We start with a 79-residue minibinder, modelled against a DUF4111 domain-containing protein from Solirubrobacter. The structures and binding effects we will see are plausible, but all are computed and none is measured.

Here is the target, which may be one domain of the full protein: MRDYLDELTRRLRARLGDRLLAAWMIGSSALGDFDASRSDIDVQAISSERLSPEELRALAADLSAVACPVRGLEFVLYAREDLVDPLGPAFSLNLNTGPGMDHHEGYRPDAEPRFWFTLDVAIARQHAVPLAGPHPRELLPDLPRELVVARLHDSLAWWGDYGGPQAVLAACRALAWNDIGRWLSKGEAARWAADPIADAALATRSDPHAAGPTADDVASFVDRARQRLG

And here is the starting binder: SDDDDDDFDDDSREERNAILKEVLERLGEEHGVDDLEGEELFDAIFDIASEFYDYAKEHGLAFDDSAQEVLLDFVYALL

The predicted pose of the binder on its target:
């Protein structure tokens, strides 16, 4: 793990030079975990200016070439000027790569749901391990509450369509932030919710034989959560 | 080693870093990291990193590159 993160940081510094303002690991991504089996490494980095499309592709190649010791890397680069946007932070590069995930290189923030990135930036201000440069609270904007609430509505609409235990867990995380201002892990949020539907969803993460919540319970829980977000 | 742009001398930096290491050890014990693995360990690490930053900020302990290395060494020992 250490050698991997050090090499990623070294390649970021080599490619970006003085344009690299910061990089950090983030915990409990708002993108959620479609695959219950894993620990991905989630990294964000901030550049002082936008990179050219050619530079972005070269960076994606550089980072993808490092042998990943886990399922994969979810890496997002933001230019500092693009952190402020009406829909939330607009990435320069969204890279998914590694031995256990499908490779993805996104270069257009409007082609992907913005809530993933807005919520991850909000999470990074609370739950990050710096790799280079200052702590995220020194660099990332403190996003307005109404923006985060709007993106949480988008998130819960998406999770409502997705369904299953993961939709309930995503709703628990949204409710915890809404009520206490903290981004809790999936387990912490489910326990905080103190609801039998949340308990049933959480049980599926550790027990493959757990029945989980019914589809009707999932839909009802997500709908109630959306109503409480206001 | 200590590449640092603040006003701290090496002795003050060593004293601060010793405090920060003790804070991390206490936070690790409070979260029970020795009994955790996988996703639960990752979640605890990010909670500890947040609490560590808050501690440093509240007590006026500079969070420079050397302090970040103390945190990162703690994290890497768990991963």
């Amino acid at each position: 793990m250490r050698d991997y993160l050090d090499e990623l940081t070294r390649r970021l510094r080599a490619r970006l030079g003085d344009r690299l303002l910061a990089a950090w690991m983030i915990g409990s991504s708002a993108l959620g975990d479609f695959d219950a089996s894993r620990s991905d490494i989630d990294v964000q980095a901030i550049s002082s200016e936008r990179l050219s499309p050619e530079e972005l592709r070269a960076l994606a190649a550089d980072l993808s070439a490092v042998a990943c010791p886990v399922r994969g890397l979810e890496f997002v680069l933001y230019a500092r000027e693009d952190l402020v946007d009406p829909l939330g932070p607009a990435f320069s590069l969204n890279l998914n790569t590694g031995p256990g995930m499908d490779h993805h290189e996104g270069y257009r923030p409007d082609a992907e749901p913005r809530f993933w990135f807005t919520l991850d930036v909000a999470i990074a201000r609370q739950h990050a391990v710096p790799l280079a440069g200052p702590h995220p609270r020194e660099l990332l904007p403190d996003l307005p509450r109404e923006l985060v609430v709007a993106r949480l509505h988008d998130s819960l609409a998406w999770w409502g369509d997705y369904g299953g235990p993961q939709a309930v867990l995503a709703a628990c995380r949204a409710l915890a932030w809404n009520d206490i201002g903290r981004w809790l892990s999936k387990g912490e949020a489910a326990r905080w919710a103190a609801d039998p539907i949340a308990d049933a969803a959480l049980a599926t993460r550790s027990d493959p034989h757990a029945a989980g919540p019914t589809a009707d319970d999932v839909a009802s829980f997500v709908d109630r959560a959306r109503q409480r977000l206001g | 080693s200590d590449d640092d742009d603040d006003d701290f001398d090496d002795d003050s930096r060593e004293e601060r870093n010793a405090i920060l290491k003790e804070v991390l050890e206490r936070l690790g014990e409070e979260h029970g990291v020795d009994d955790l693995e996988g996703e639960e360990l990752f979640d605890a690490i990010f909670d500890i990193a947040s609490e560590f930053y808050d501690y440093a900020k509240e007590h006026g302990l500079a969070f420079d590159d050397s302090a970040q290395e103390v945190l990162l060494d703690f994290v890497y020992a768990l991963l």

The binder lays its second and third helices against the target. On helix 2, F46 nestles among target residues M25, I26, G27, H127, A128 and V129, while S50, Y53 and D54 gather around the target's R137. On helix 3, Q68 and V75 lie along a target strand, and D73 and Y76 reach the target's amino-terminal helix. We compare each variant with the parent sequence, meaning the best design so far.

## Variant 1: L72→I + D73→N

Both mutations fall in helix 3, where L72 grazes target V129, P130 and L131, and D73 forms a salt bridge with target R2. The modelled interaction gets much weaker, so we keep the starting design. I72 settles against P130 and L131, but N73 finds no lasting partner. Losing the charge pair is a likely cost, though the beta-branched isoleucine may also suit the helix poorly.

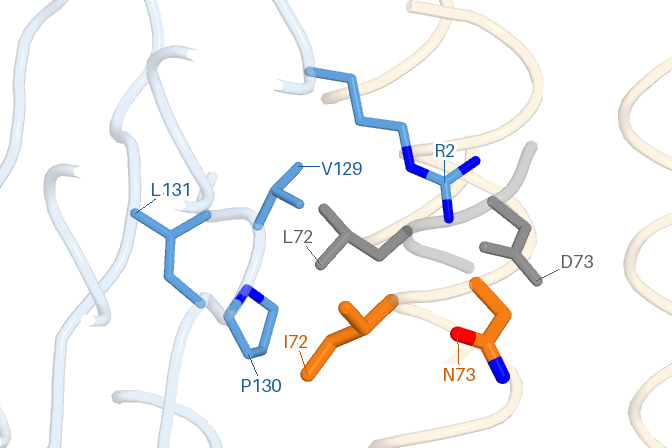
L72→I + D73→N, with old side chains in gray, new ones in orange, and target R2, V129, P130 and L131 in blue. Throughout, dashed lines are the polar contacts of just the one model drawn; the discussion ignores those that don't recur across predictions.

## Variant 2: S50→E

On helix 2, S50 hydrogen-bonds to target R137 and the backbone of target Q126. With glutamate here, the modelled interaction gets stronger, and this becomes the parent sequence. E50 rests against Q126 and forms salt bridges with target R137 and R182, while binder D43 gains a hydrogen bond to target S185. The longer, negative side chain probably helps by reaching between the arginines and offsetting their charge.

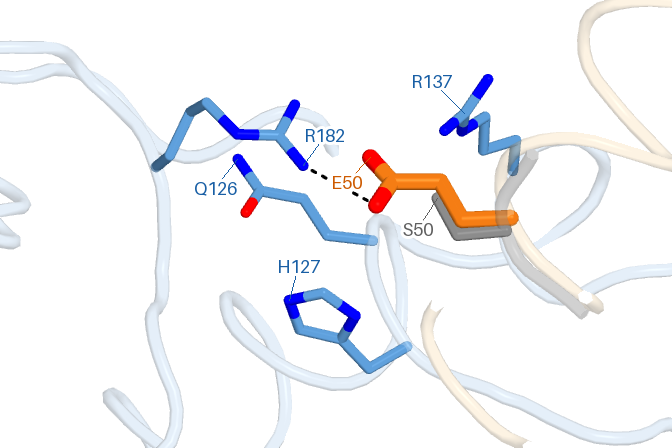
S50→E beside target Q126, H127, R137 and R182.

## Variant 3: F42→L + E50→L

We stay on helix 2. In this parent, F42 only brushes target M1, and E50 meets target Q126, R137 and R182. The pair of leucines makes the modelled interaction much weaker, and both are dropped. L42 holds no steady contact, and L50 keeps Q126 but cannot form salt bridges. That loss seems the likeliest cause, although we cannot separate the two mutations.

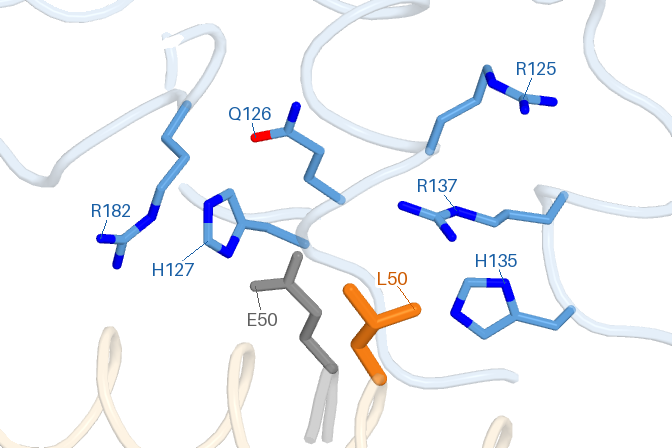
E50→L with target Q126, R137, R182 and their neighbors.

## Variant 4: F46→L

Now consider binder F46, whose ring lies between the target segments M25 to G27 and H127 to V129. The modelled interaction is much weaker with leucine, so phenylalanine stays. L46 still reaches I26, H127 and A128 but loses M25, G27 and V129, and binder F42 picks up G27. Being hydrophobic is apparently not enough: this site seems to need the breadth of the ring.

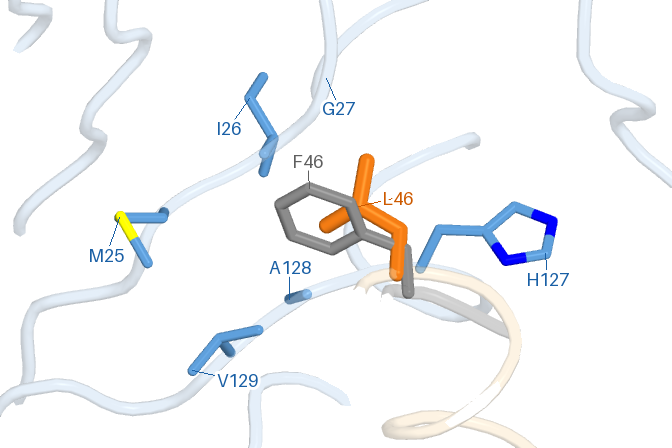
F46→L among target M25, I26, G27, H127, A128 and V129.

## Variant 5: Y53→K

Farther along helix 2, Y53 leans on target H135 and R137 and hydrogen-bonds to target E138. Lysine gives a much weaker modelled interaction and is set aside. The binder cannot be placed reliably, so we have no new contacts to interpret. Chemistry suggests that losing the ring and bringing a positive charge toward R137 could both hurt.

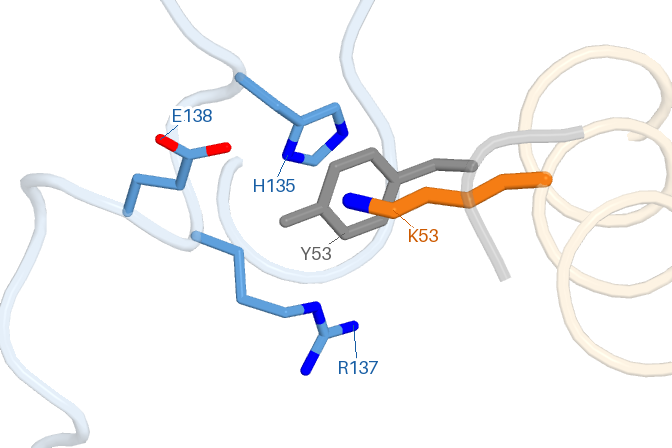
Y53→K with target H135, R137 and E138.

## Variant 6: E14→P + Q68→L

E14, in helix 1, has no regular contact with the target. Q68, in helix 3, lies against target P130 and hydrogen-bonds to the backbone of target G133. Here the modelled interaction gets weaker, and the parent stands.

L68 touches target P130 and A132, and binder F63 also reaches P130, but the backbone bond is gone, as is the bridge from binder E50 to target R182. Those polar losses may be responsible, or proline may disturb helix 1.

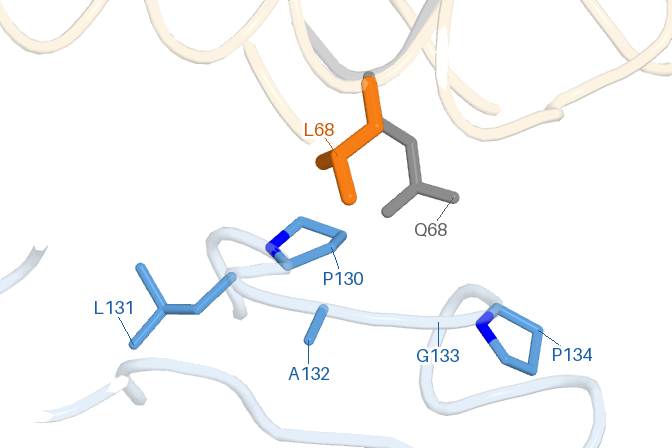
Q68→L along the target stretch from P130 to P134.

## Variant 7: Y53→H

We return to binder Y53 and its target partners H135, R137 and E138. With histidine, the modelled interaction becomes much weaker, so we retain tyrosine. H53 keeps only H135. Elsewhere, binder E50 loses target R182, while binder Q68 gains a bond to the backbone of target L131. The smaller ring probably cannot cover R137 and reach E138 as tyrosine and its hydroxyl do.

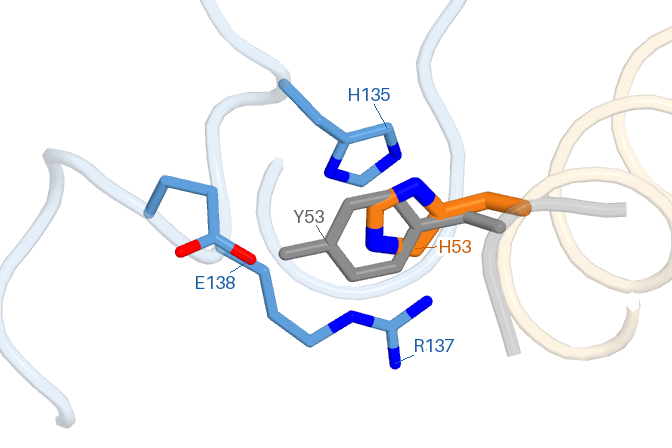
Y53→H next to target H135, R137 and E138.

## Variant 8: Y53→E + L72→F

This variant changes both interface helices, replacing Y53, by target H135, R137 and E138, and L72, which now rests on target L131. The result is a much weaker modelled interaction, and neither mutation is kept. The pose is too uncertain to read. Glutamate lacks the ring and might repel E138, while phenylalanine might crowd the strand, but we cannot divide the blame.

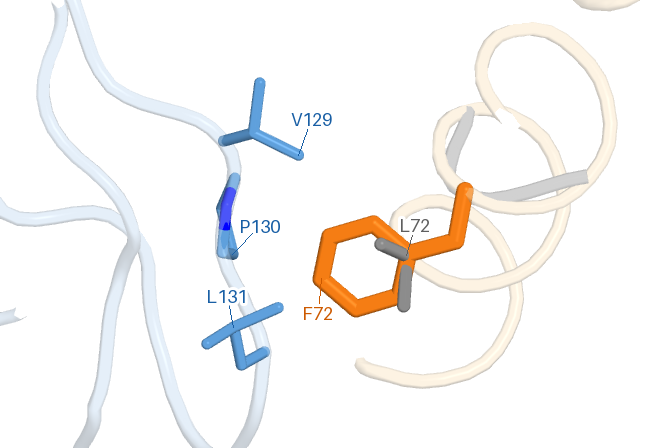
L72→F, with the variant laid onto the parent's pose, near target V129, P130 and L131.

## Variant 9: F46→A

Alanine trims binder F46 to a methyl group, removing the ring between target M25 to G27 and H127 to V129. The modelled interaction weakens sharply, and the parent is unchanged. A46 touches only H127. The binder shifts, bringing its F42 against M25, I26 and G27, while its E50 loses target R182 and its Q68 leaves target P130. Together with the leucine result, this suggests that F46 both fills the site and holds the binder in position.

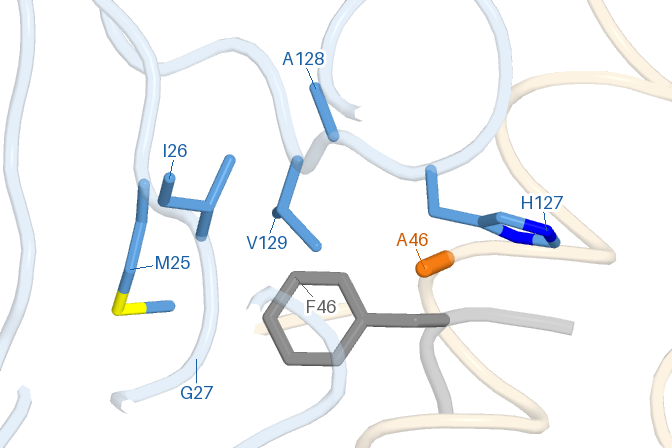
F46→A between target M25 to G27 and H127 to V129.

## Variant 10: E50→P + L79→H

Binder E50 touches target Q126 and bridges R137 and R182, while L79, at the binder's tail, lies against target M1. This pair leaves the modelled interaction much weaker and is discarded. No dependable pose emerges. Proline removes the charge and lacks the backbone hydrogen-bond donor that a helix needs, which makes it a reasonable suspect, though histidine may contribute.

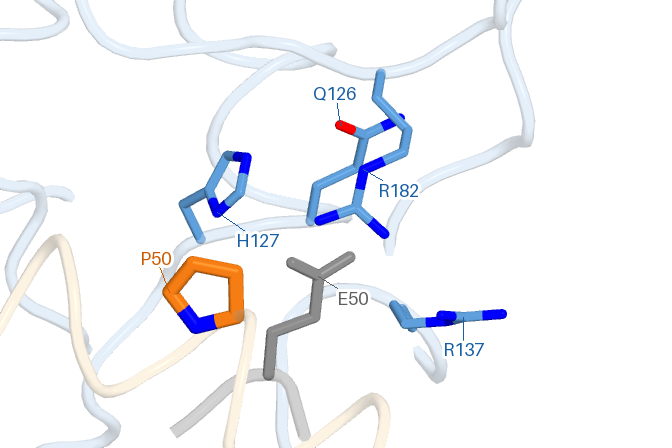
E50→P with target Q126, H127, R137 and R182.

## Variant 11: F42→M + Q68→R

In helix 2, F42 makes glancing contact with target M1. In helix 3, Q68 meets target P130 and the G133 backbone. The modelled interaction gets stronger, and both mutations join E50 in the parent sequence.

M42 has no steady partner. R68 keeps the G133 bond and stretches along target P130, L131 and A132, despite the positive charge of target R13 nearby. Binder F63 also reaches P130, though it did so in weaker variants too. Arginine plausibly helps by combining wider packing with a hydrogen bond that leucine could not make, but neither mutation is tested alone.

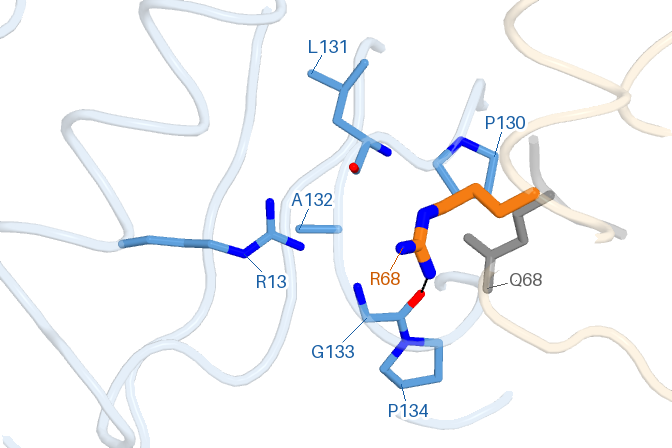
Q68→R with target R13 and the stretch from P130 to P134.

## Variant 12: L72→Y

Back on helix 3, L72 sits against target L131. Tyrosine makes the modelled interaction weaker, so leucine remains. Y72 keeps L131, reaches target R2 and hydrogen-bonds to target D6. These added contacts do not explain the result. Perhaps fitting the larger ring, or shielding its hydroxyl from water, costs more than they return.

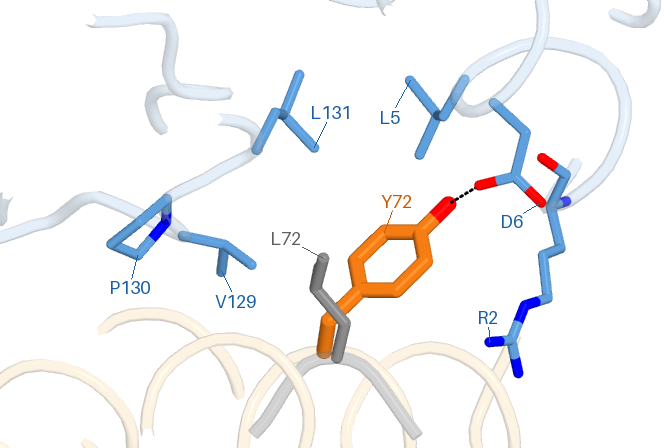
L72→Y amid target R2, L5, D6, V129, P130 and L131.

## Variant 13: D9→S + H59→N

Binder D9 is in the opening loop and H59 is in helix 2, and neither consistently touches the target. The modelled interaction stays about the same, and we keep the parent. S9 and N59 also find no partners, which probably explains the indifference.

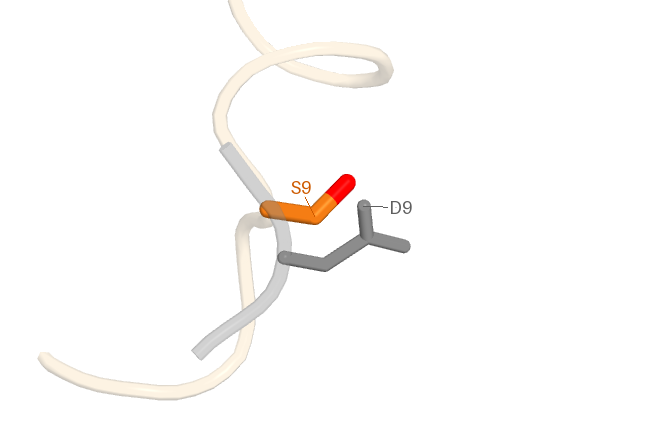
D9→S, with no target residue close enough to draw.

## Variant 14: D6→A

The binder's own D6 lies in its acidic opening loop, without a stable target contact. Alanine leaves the modelled interaction essentially unchanged and is not adopted. A6 does not engage the target either, so this one charge seems to matter little.

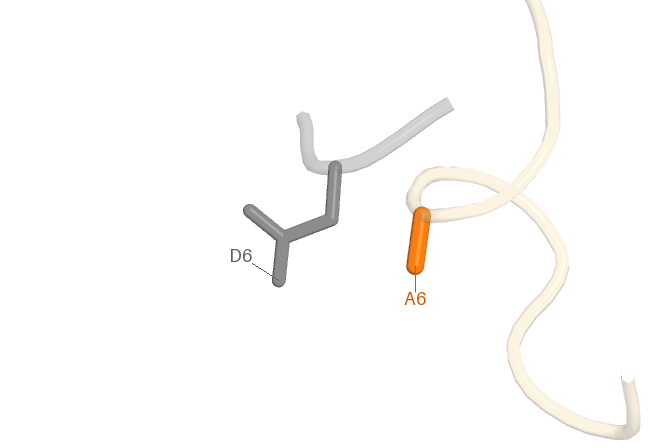
D6→A, with the parent laid onto the new pose and no target residue near enough to show.

## Variant 15: K21→R + E29→A

K21 and E29 belong to helix 1, and neither has a lasting target partner. We see little change in the modelled interaction, and the parent stays. R21 and A29 likewise remain out of contact, suggesting that these changes are tolerated because they lie off the interface.

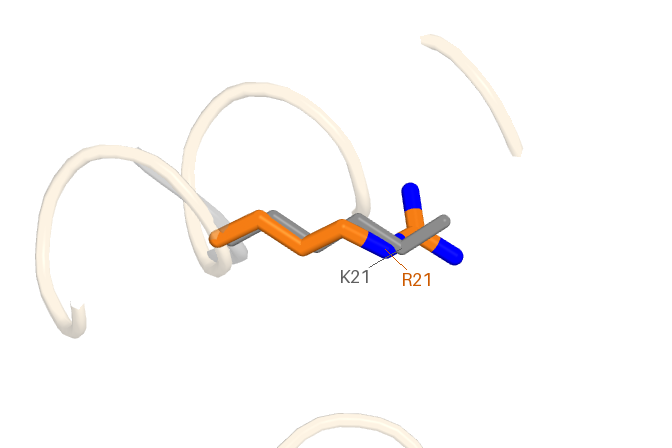
K21→R, with no target residue within drawing range.

## What the predictions favor

The best design overall is variant 11, which carries F42→M + S50→E + Q68→R. Its modelled interaction is much stronger than that of the starting design, and its interface is predicted with confidence.

Here is its sequence: SDDDDDDFDDDSREERNAILKEVLERLGEEHGVDDLEGEELMDAIFDIAEEFYDYAKEHGLAFDDSAREVLLDFVYALL

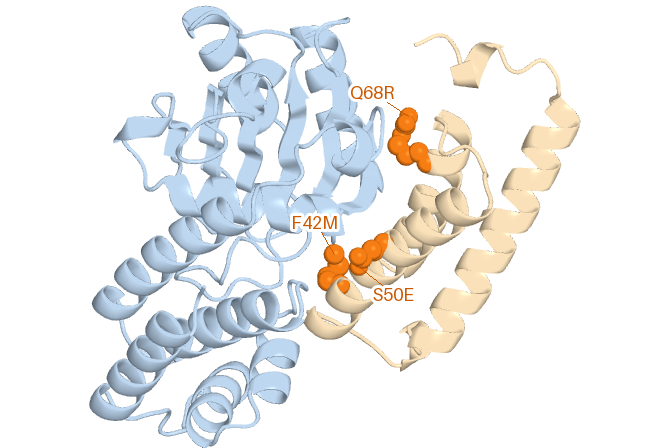
The whole final complex, with the target pale blue, the binder pale orange, and the side chains that differ from the start as orange spheres.

So what does this target want? On binder helix 2, the predictions favor phenylalanine at 46 to fill the site around target I26 and A128, glutamate at 50 to pair with target R137 and R182, and tyrosine at 53 to span target H135, R137 and E138. Binder E39 and D54 add salt bridges, though neither is varied here.

On helix 3, they appear to favor a long side chain at 68 that can both lie along the target strand and donate a hydrogen bond to its backbone, with leucine at 72 and probably an acid at 73 facing target R2. Binder V75, Y76 and L79 supply further packing whose individual worth is untested.

The predictions argue against shrinking binder F46, trading Y53 for a smaller ring or a charge, and putting a bulky aromatic at 72. Paired mutations also caution against leucine or proline at 50. Changes away from the interface show no predicted benefit, so the favored approach is to keep the aromatic anchors and match the nearby target arginines with acids long enough to reach them.